The target is a diguanylate cyclase from bacteria, an enzyme that makes the signalling molecule cyclic di-GMP: MTDSLTGLYNRRYMEQQIQQEYKRYQKSGTEFALVSSDIDFFKNINDLYGHDCGDYLLKSITKDIRKSIRTYDTVARWGGEEFLLLLPATDRVQAITLAERIRKTVEEHRYEFDGSNQSVSVTLTLGVSVVNSGDTIDGMIKRADIALYYGKRKSRNCVISFDEIKKS
The binder is a 63-residue minibinder, and this was its starting sequence: QDITLEELAEVYLDMFGSDPEIEEILAAIEDPNGDSSAIAKKLLKLMMRKMSEHGSRRAWLNR

Predicted complex (target, then binder):
């Protein structure tokens, strides 16, 4: 149920946790949020400093995320450089606040690779969704992913939320 | 913070390129008498379907 590099939960475990939280939402109306995130220019880091540095960064960013979240929050390695967070009992403002804290923590951290004299700076882009009436779990994940993609195309190193489509 | 209808259409074009389905939606967006809420729902449904058809979430995120 865990990723061997980071020790984070895998996709399968996270999907089970989201299902449980969605049932709670259906029963009690308790809002929850998802945060989809991606390491900006991670391929460039691997190309420039080697994959050992990339692996170090994944582990180090994992520690930063874990320090930023509450006991009942869940984080999973969703892909190679992607993390997904599940935030129970969390509304839109709270979710954006937490995502921004994570973004800022990573932006400010000077990552020093133990096997090297290299110091590396990286950033995260994060997409946020909060459960809506009528959502499916897949739809909610996709809304967080759309927000993430938009942030990557706009500027990177930002937090974008997508709960509803609003008129311009 | 929130994505507008026009921004979501731009995201679609960046992710998948132009196709007859998005062209129909783009035309509907330009109609001053169009129902923006209905168009938004249609675009979101199309977006969700196209994302599912691409399979891996990672493939389109990393472009």

The binder sat against one continuous patch of the target. At its centre were the strand Val159 to Phe162 and the loop that follows, Asp163 to Ser168. Beside them ran the helix carrying Lys142, Ile146, Tyr149, Tyr150 and Arg153. The patch is greasy in the middle (Ile146, Tyr150, Ile160, Phe162, Ile165) and charged around the edge, with Arg92, Lys142 and Lys166 on one hand and Glu82, Asp145 and Asp163 on the other. The binder met it with its N-terminal segment, its first and third helices and its C-terminal tail. Both the structures and the effects described here were computed by a structure prediction model, not measured.

The first step paired Asp2Ser with Ser52Asp, and predicted binding was unchanged, so the baseline stayed as it was. Binder Asp2 had formed salt bridges with target Arg92 and Lys166 and a hydrogen bond with Ser161; Ser2 held no steady contact. At position 52, a hydrogen bond to target Lys142 became a salt bridge, with target Asp138 close by. The charge interaction gained at one site may have offset those lost at the other.

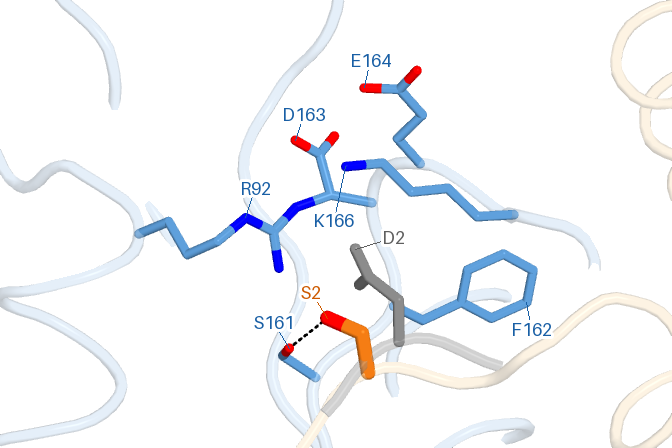
Close-up of Asp2Ser with target residues including Arg92, Ser161 and Lys166; the old side chain is gray, the new one orange and the target blue. Here and below, any dashes link polar atoms that lie close in one sampled model; the text counts only contacts that most of the models share.

Next came Gln1His + Ala40Arg. The pair was predicted to destabilize the complex, and the baseline was kept. His1 preserved the backbone pairing with target Ser161 and added packing on Ile160. Ala40 had rested on target Ile165, whereas Arg40 hydrogen-bonded to the backbone of Asp163. Exchanging a small nonpolar side chain for a large charged one beside Ile165 may have been the costly part, though the two changes were not separated.

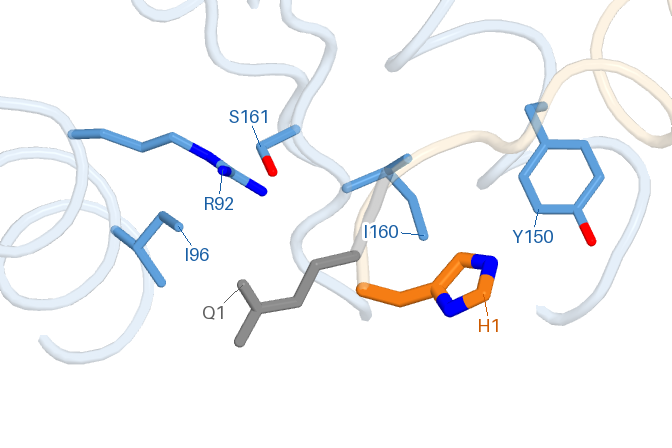
Close-up of Gln1His, with target residues including Arg92, Ile160 and Ser161.

Leu5Ser, Ser36Phe and Asn62Lys were then tried together on the same baseline. Predicted affinity was essentially the same, and none was carried forward. Ser5 lost the packing of Leu5 on target Ile165 but made a backbone hydrogen bond with Lys166. Phe36 spread over Ile165, Lys166 and Lys167, where Ser36 had touched only Lys167. Residue 62 had little contact before or after. The nonpolar surface added at 36 may have made up for that removed at 5.

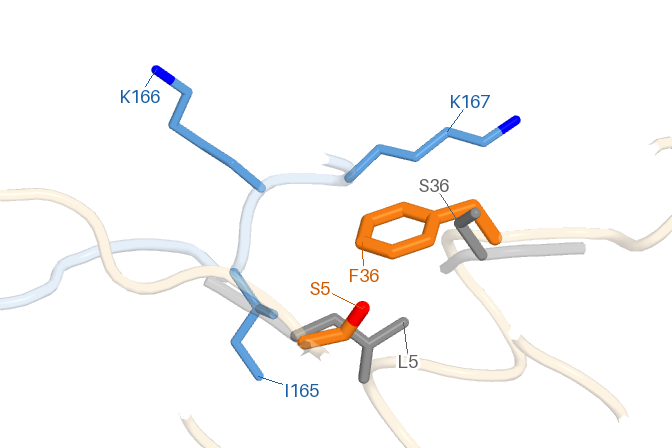
Close-up of Ser36Phe and Leu5Ser beside target Ile165, Lys166 and Lys167.

The step after that, Ser52Ala + Leu61Phe, reduced predicted binding, and the baseline stood. Ala52 lost the hydrogen bond to target Lys142. Leu61 had packed on target Leu148 and Tyr149; Phe61 kept Tyr149 but exchanged Leu148 for Asp145. Alanine's side chain cannot hydrogen-bond, which may account for part of the drop.

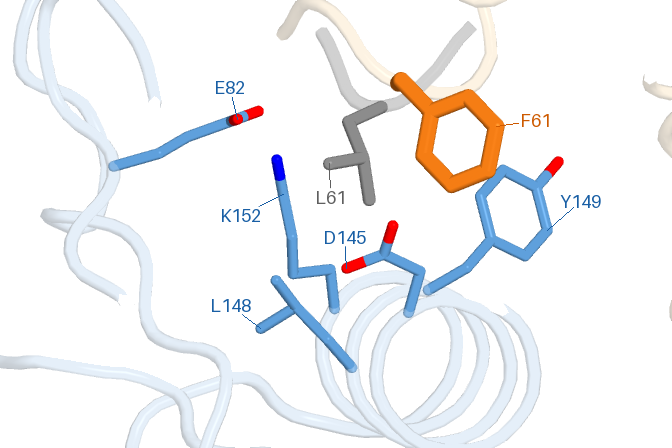
Close-up of Leu61Phe, with target residues including Asp145, Leu148 and Tyr149.

With Asp2Gln + Met51Asn, predicted affinity was lower, and both changes were dropped. Gln2 gave up the salt bridges to target Arg92 and Lys166, but it kept Ser161 and reached the backbone of Asp163 and Glu164. Met51 had packed on target Lys142 and Ile146; Asn51 made only slight contact with Lys142. A shorter, polar side chain is a poor partner for Ile146, so position 51 is a plausible source of the loss.

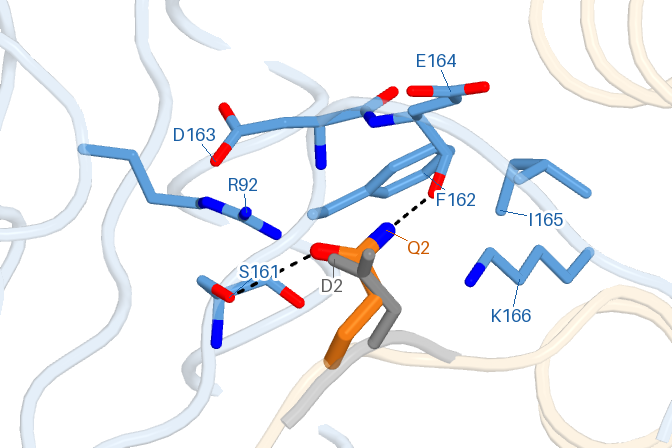
Close-up of Asp2Gln, with target residues including Arg92, Ser161, Asp163 and Glu164.

Ile3Leu + Met48Phe followed, and predicted binding was improved; both changes entered the baseline. Leu3 packed on target Tyr150 and Phe162, giving up Ile146 and Ile160, and formed a backbone hydrogen bond with Lys166. Phe48 kept Gly139 and Lys142 and extended to Arg143 and Ile146. The broader aromatic side chain at 48 probably covered more of the target helix, although the pair was never split.

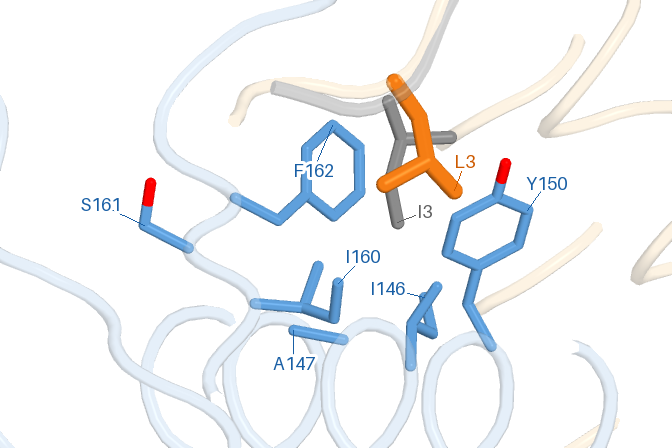
Close-up of Ile3Leu, with target residues including Ile146, Tyr150, Ile160 and Phe162.

On this new baseline, Asp2Asn, Val11Thr and Leu44Thr were made together. The trio was predicted to be advantageous and was carried forward. Asn2 lost the salt bridge to target Arg92 but hydrogen-bonded to Ser161 and to the backbone of Asp163 and Glu164. Thr11 kept Tyr149 and let go of Tyr150, while Thr44 still packed on Phe162. One likely benefit is that neutral Asn2 no longer set a negative charge against Asp163 and Glu164, but the gain belongs to the three changes jointly.

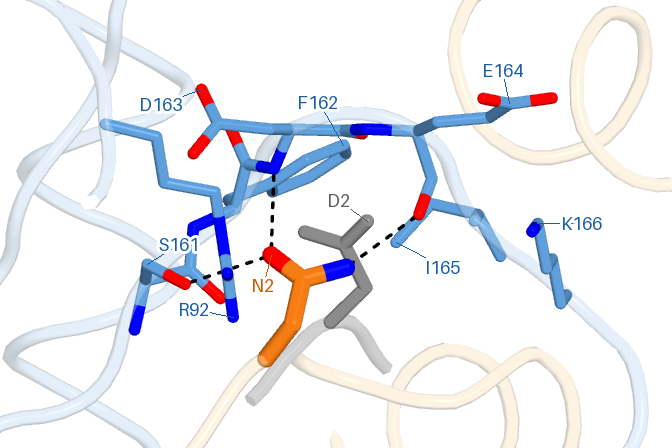
Close-up of Asp2Asn, with target residues including Arg92, Ser161, Asp163 and Glu164.

Leu3Val, Asp31Tyr and Met47Ser came next, and predicted binding was greatly reduced; the baseline held. The model no longer settled on one placement for the binder, so new contacts cannot be read. Before the step, Leu3 had packed on target Ala147, Tyr150, Ile160 and Phe162, and Met47 on Ile146, while Asp31 had made little contact. Both Val3 and Ser47 are smaller than the residues they replaced, which may have left the greasy centre underfilled.

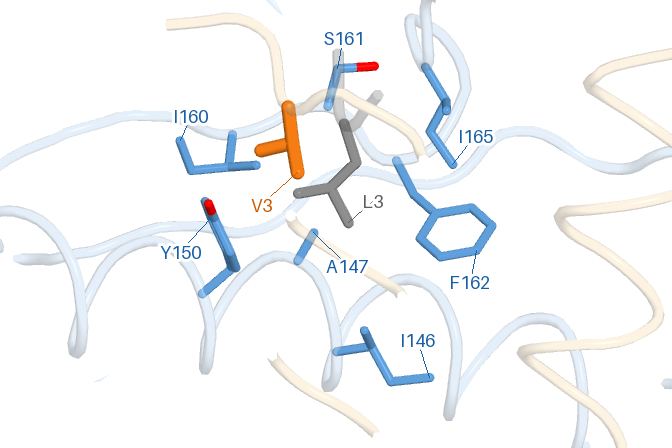
Close-up of Leu3Val, with target residues including Ala147, Tyr150, Ile160 and Phe162.

The following step, Met15Trp + Arg63Tyr, was predicted to destabilize the complex and was not kept. Trp15 packed on target Ile146 as well as Tyr149, and Tyr63 also reached Tyr149. Elsewhere, Leu3 came off Ala147, Thr44 off Phe162 and Phe48 off Ile146. The added aromatic bulk may have pushed the binder out of its better fit.

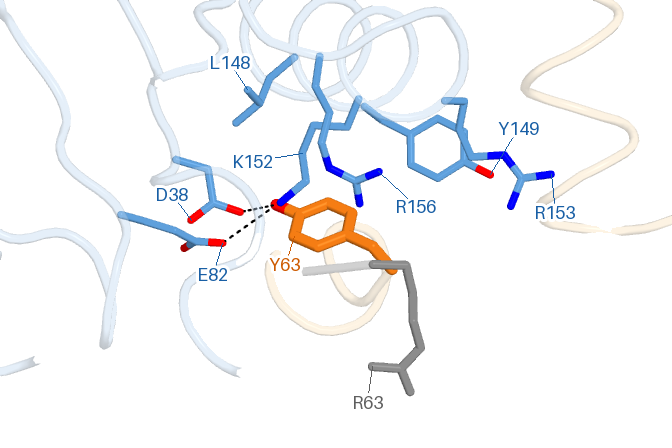
Close-up of Arg63Tyr, with target residues including Glu82, Tyr149 and Arg153.

Met47Gln + Asn62Ser gave a predicted affinity that was much lower, leaving the baseline in place. Again the binder had no reliable position in the model. Asn62 had held no steady contact, whereas Met47 had packed on target Ile146. A polar amide suits that nonpolar neighbour poorly, which makes Gln47 the likelier cause.

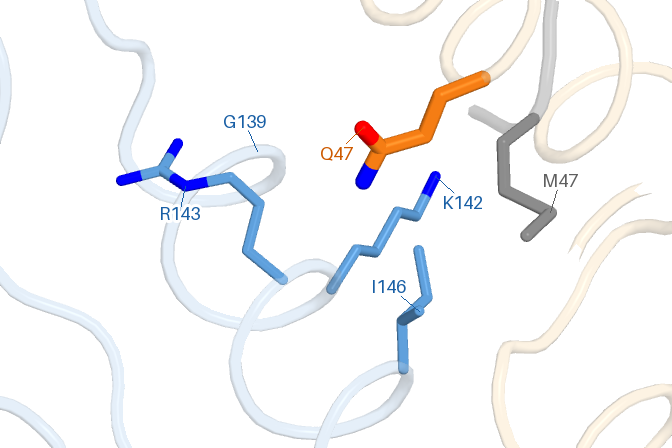
Close-up of Met47Gln beside target Gly139, Lys142, Arg143 and Ile146.

Asn2Tyr was then combined with Leu3Ile, which restored the original residue at position 3. The pair was predicted to be severely damaging, and the baseline did not change. Tyr2 turned to target Arg92, Ile96 and Ser161 and lost the hydrogen bonds to the backbone of Asp163 and Glu164. Ile3 kept its neighbours and added Ile146 and Ile165. Since packing at 3 did not shrink, the lost polar contacts at 2 are the more visible deficit, but they do not clearly explain so large a fall.

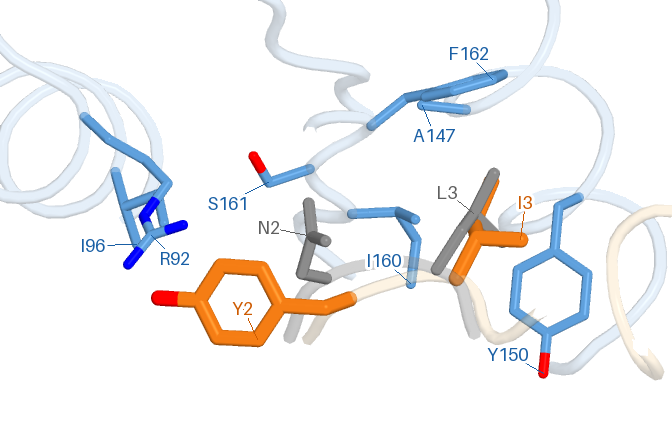
Close-up of Leu3Ile and Asn2Tyr, with target residues including Arg92, Ile96, Tyr150 and Ser161.

Asn2Tyr appeared again, this time with Glu7Phe. Predicted binding was reduced, and neither change was retained. Tyr2 now lay on target Glu164 and Lys166, without the hydrogen bonds of Asn2. Phe7 packed on Tyr150, Arg153 and Lys154 but lost Glu7's hydrogen bond to Tyr150. More contact area may not have repaid the polar contacts lost at both positions.

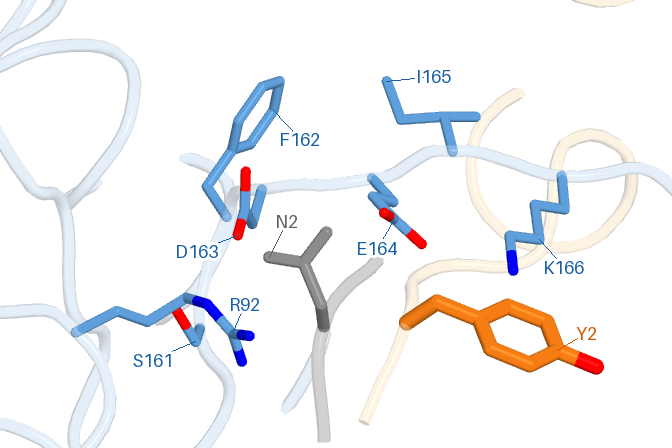
Close-up of Asn2Tyr, with target residues including Ser161, Asp163, Glu164 and Lys166.

When Leu5Met and Trp60Phe were introduced, predicted affinity decreased, and the baseline remained. Met5 kept target Ile165 and the backbone bond with Lys166, and added Lys167. Phe60 packed on Asp145 instead of Tyr149. Trading an aromatic neighbour for an acidic one may have weakened the tail's hold.

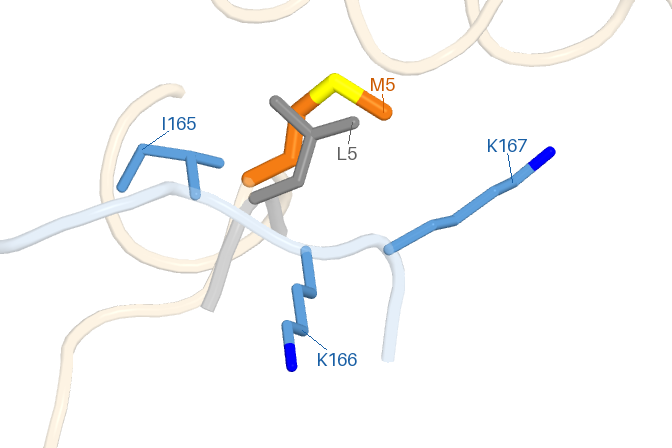
Close-up of Leu5Met beside target Ile165, Lys166 and Lys167.

Leu3Gln + Arg57Pro brought a large predicted loss of binding, so the baseline was retained. The binder's placement was once more uncertain. Leu3 had been buried among nonpolar target residues, while Arg57 had only sat near Arg11, a like charge. Polar Gln3 is probably ill suited to that greasy setting, though a contribution from Pro57 cannot be excluded.

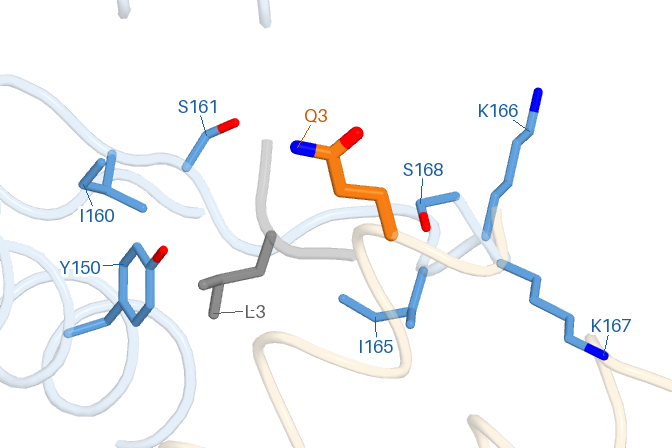
Close-up of Leu3Gln laid onto the earlier design's pose, with target residues including Tyr150, Ile160 and Ile165.

Leu3Phe + Leu5Met was likewise predicted to be strongly destabilizing and was set aside. Phe3 still packed on Tyr150, Ile160 and Phe162, but its backbone bond moved from target Ser161 to Lys166. Met5 lost its own bond to Lys166, and Asn2 lost those to Ser161 and the backbone of Glu164. The larger ring at 3 may have disturbed the neighbouring segment.

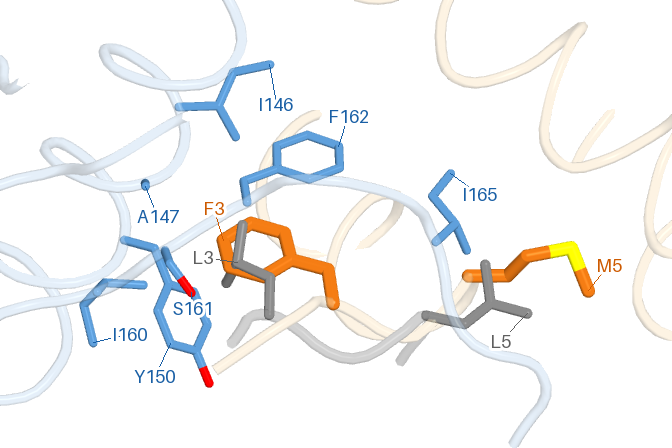
Close-up of Leu3Phe and Leu5Met, with target residues including Ile146, Tyr150, Phe162 and Ile165.

Glu6Lys, Thr11Leu and Phe48Ile were tested as a trio, and predicted affinity fell sharply; the baseline was unchanged. Glu6 had packed on target Lys167 and hydrogen-bonded with Ser168, but Lys6 had no steady contact. Leu11 gained Tyr150 and Arg153, while Ile48 lost Arg143 and Ile146. Asn2 also lost its hydrogen bonds. A positive charge at 6 would be repelled by Lys167, a plausible part of the loss.

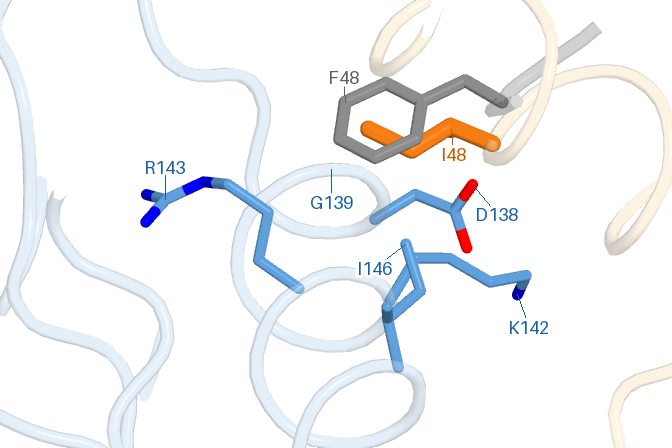
Close-up of Phe48Ile, with target residues including Gly139, Lys142, Arg143 and Ile146.

The best design was therefore the one carrying Asp2Asn, Ile3Leu, Val11Thr, Leu44Thr and Met48Phe, with a predicted affinity far higher than the start: QNLTLEELAETYLDMFGSDPEIEEILAAIEDPNGDSSAIAKKLTKLMFRKMSEHGSRRAWLNR

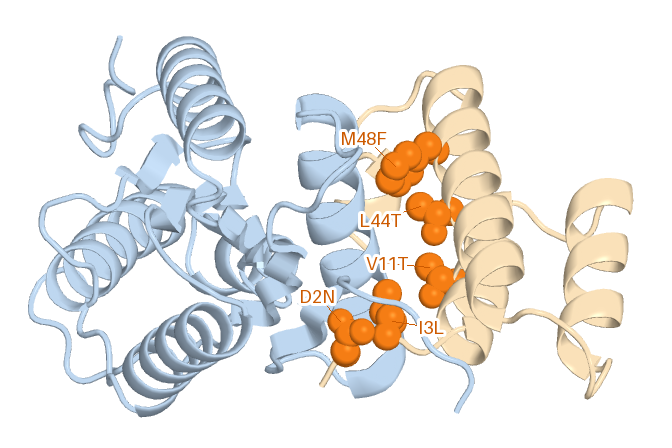
The whole final complex, target pale blue and binder pale orange, with the side chains that differ from the start as orange spheres.

In this model, Arg58 bridged target Glu82 and Asp145, a role Arg57 had held at the start.

For this target, the predictions favor a binder whose N-terminal segment runs along Ser161 to Lys166. Position 2 did best with a compact, neutral side chain that hydrogen-bonds there: Asn was in the best design, and Tyr was in two steps that lost ground. Position 3 wants Leu against Tyr150, Ile160 and Phe162; Val, Ile, Phe and Gln all appeared in steps with large losses, always with partners. On the third helix, a nonpolar Met at 47 is favored against Ile146, as both Ser and Gln accompanied a lost pose, and Phe at 48 looks better than Met or Ile. Ser52 or Asp52 can engage Lys142, while Ala52 cannot. Glu6 suits Ser168 and Lys167, and Trp60 suits Tyr149. The things to avoid are polar side chains in the greasy centre, positive charge beside Lys167, and extra bulk that shifts a good fit. Because every step combined changes, these remain leanings, not isolated effects.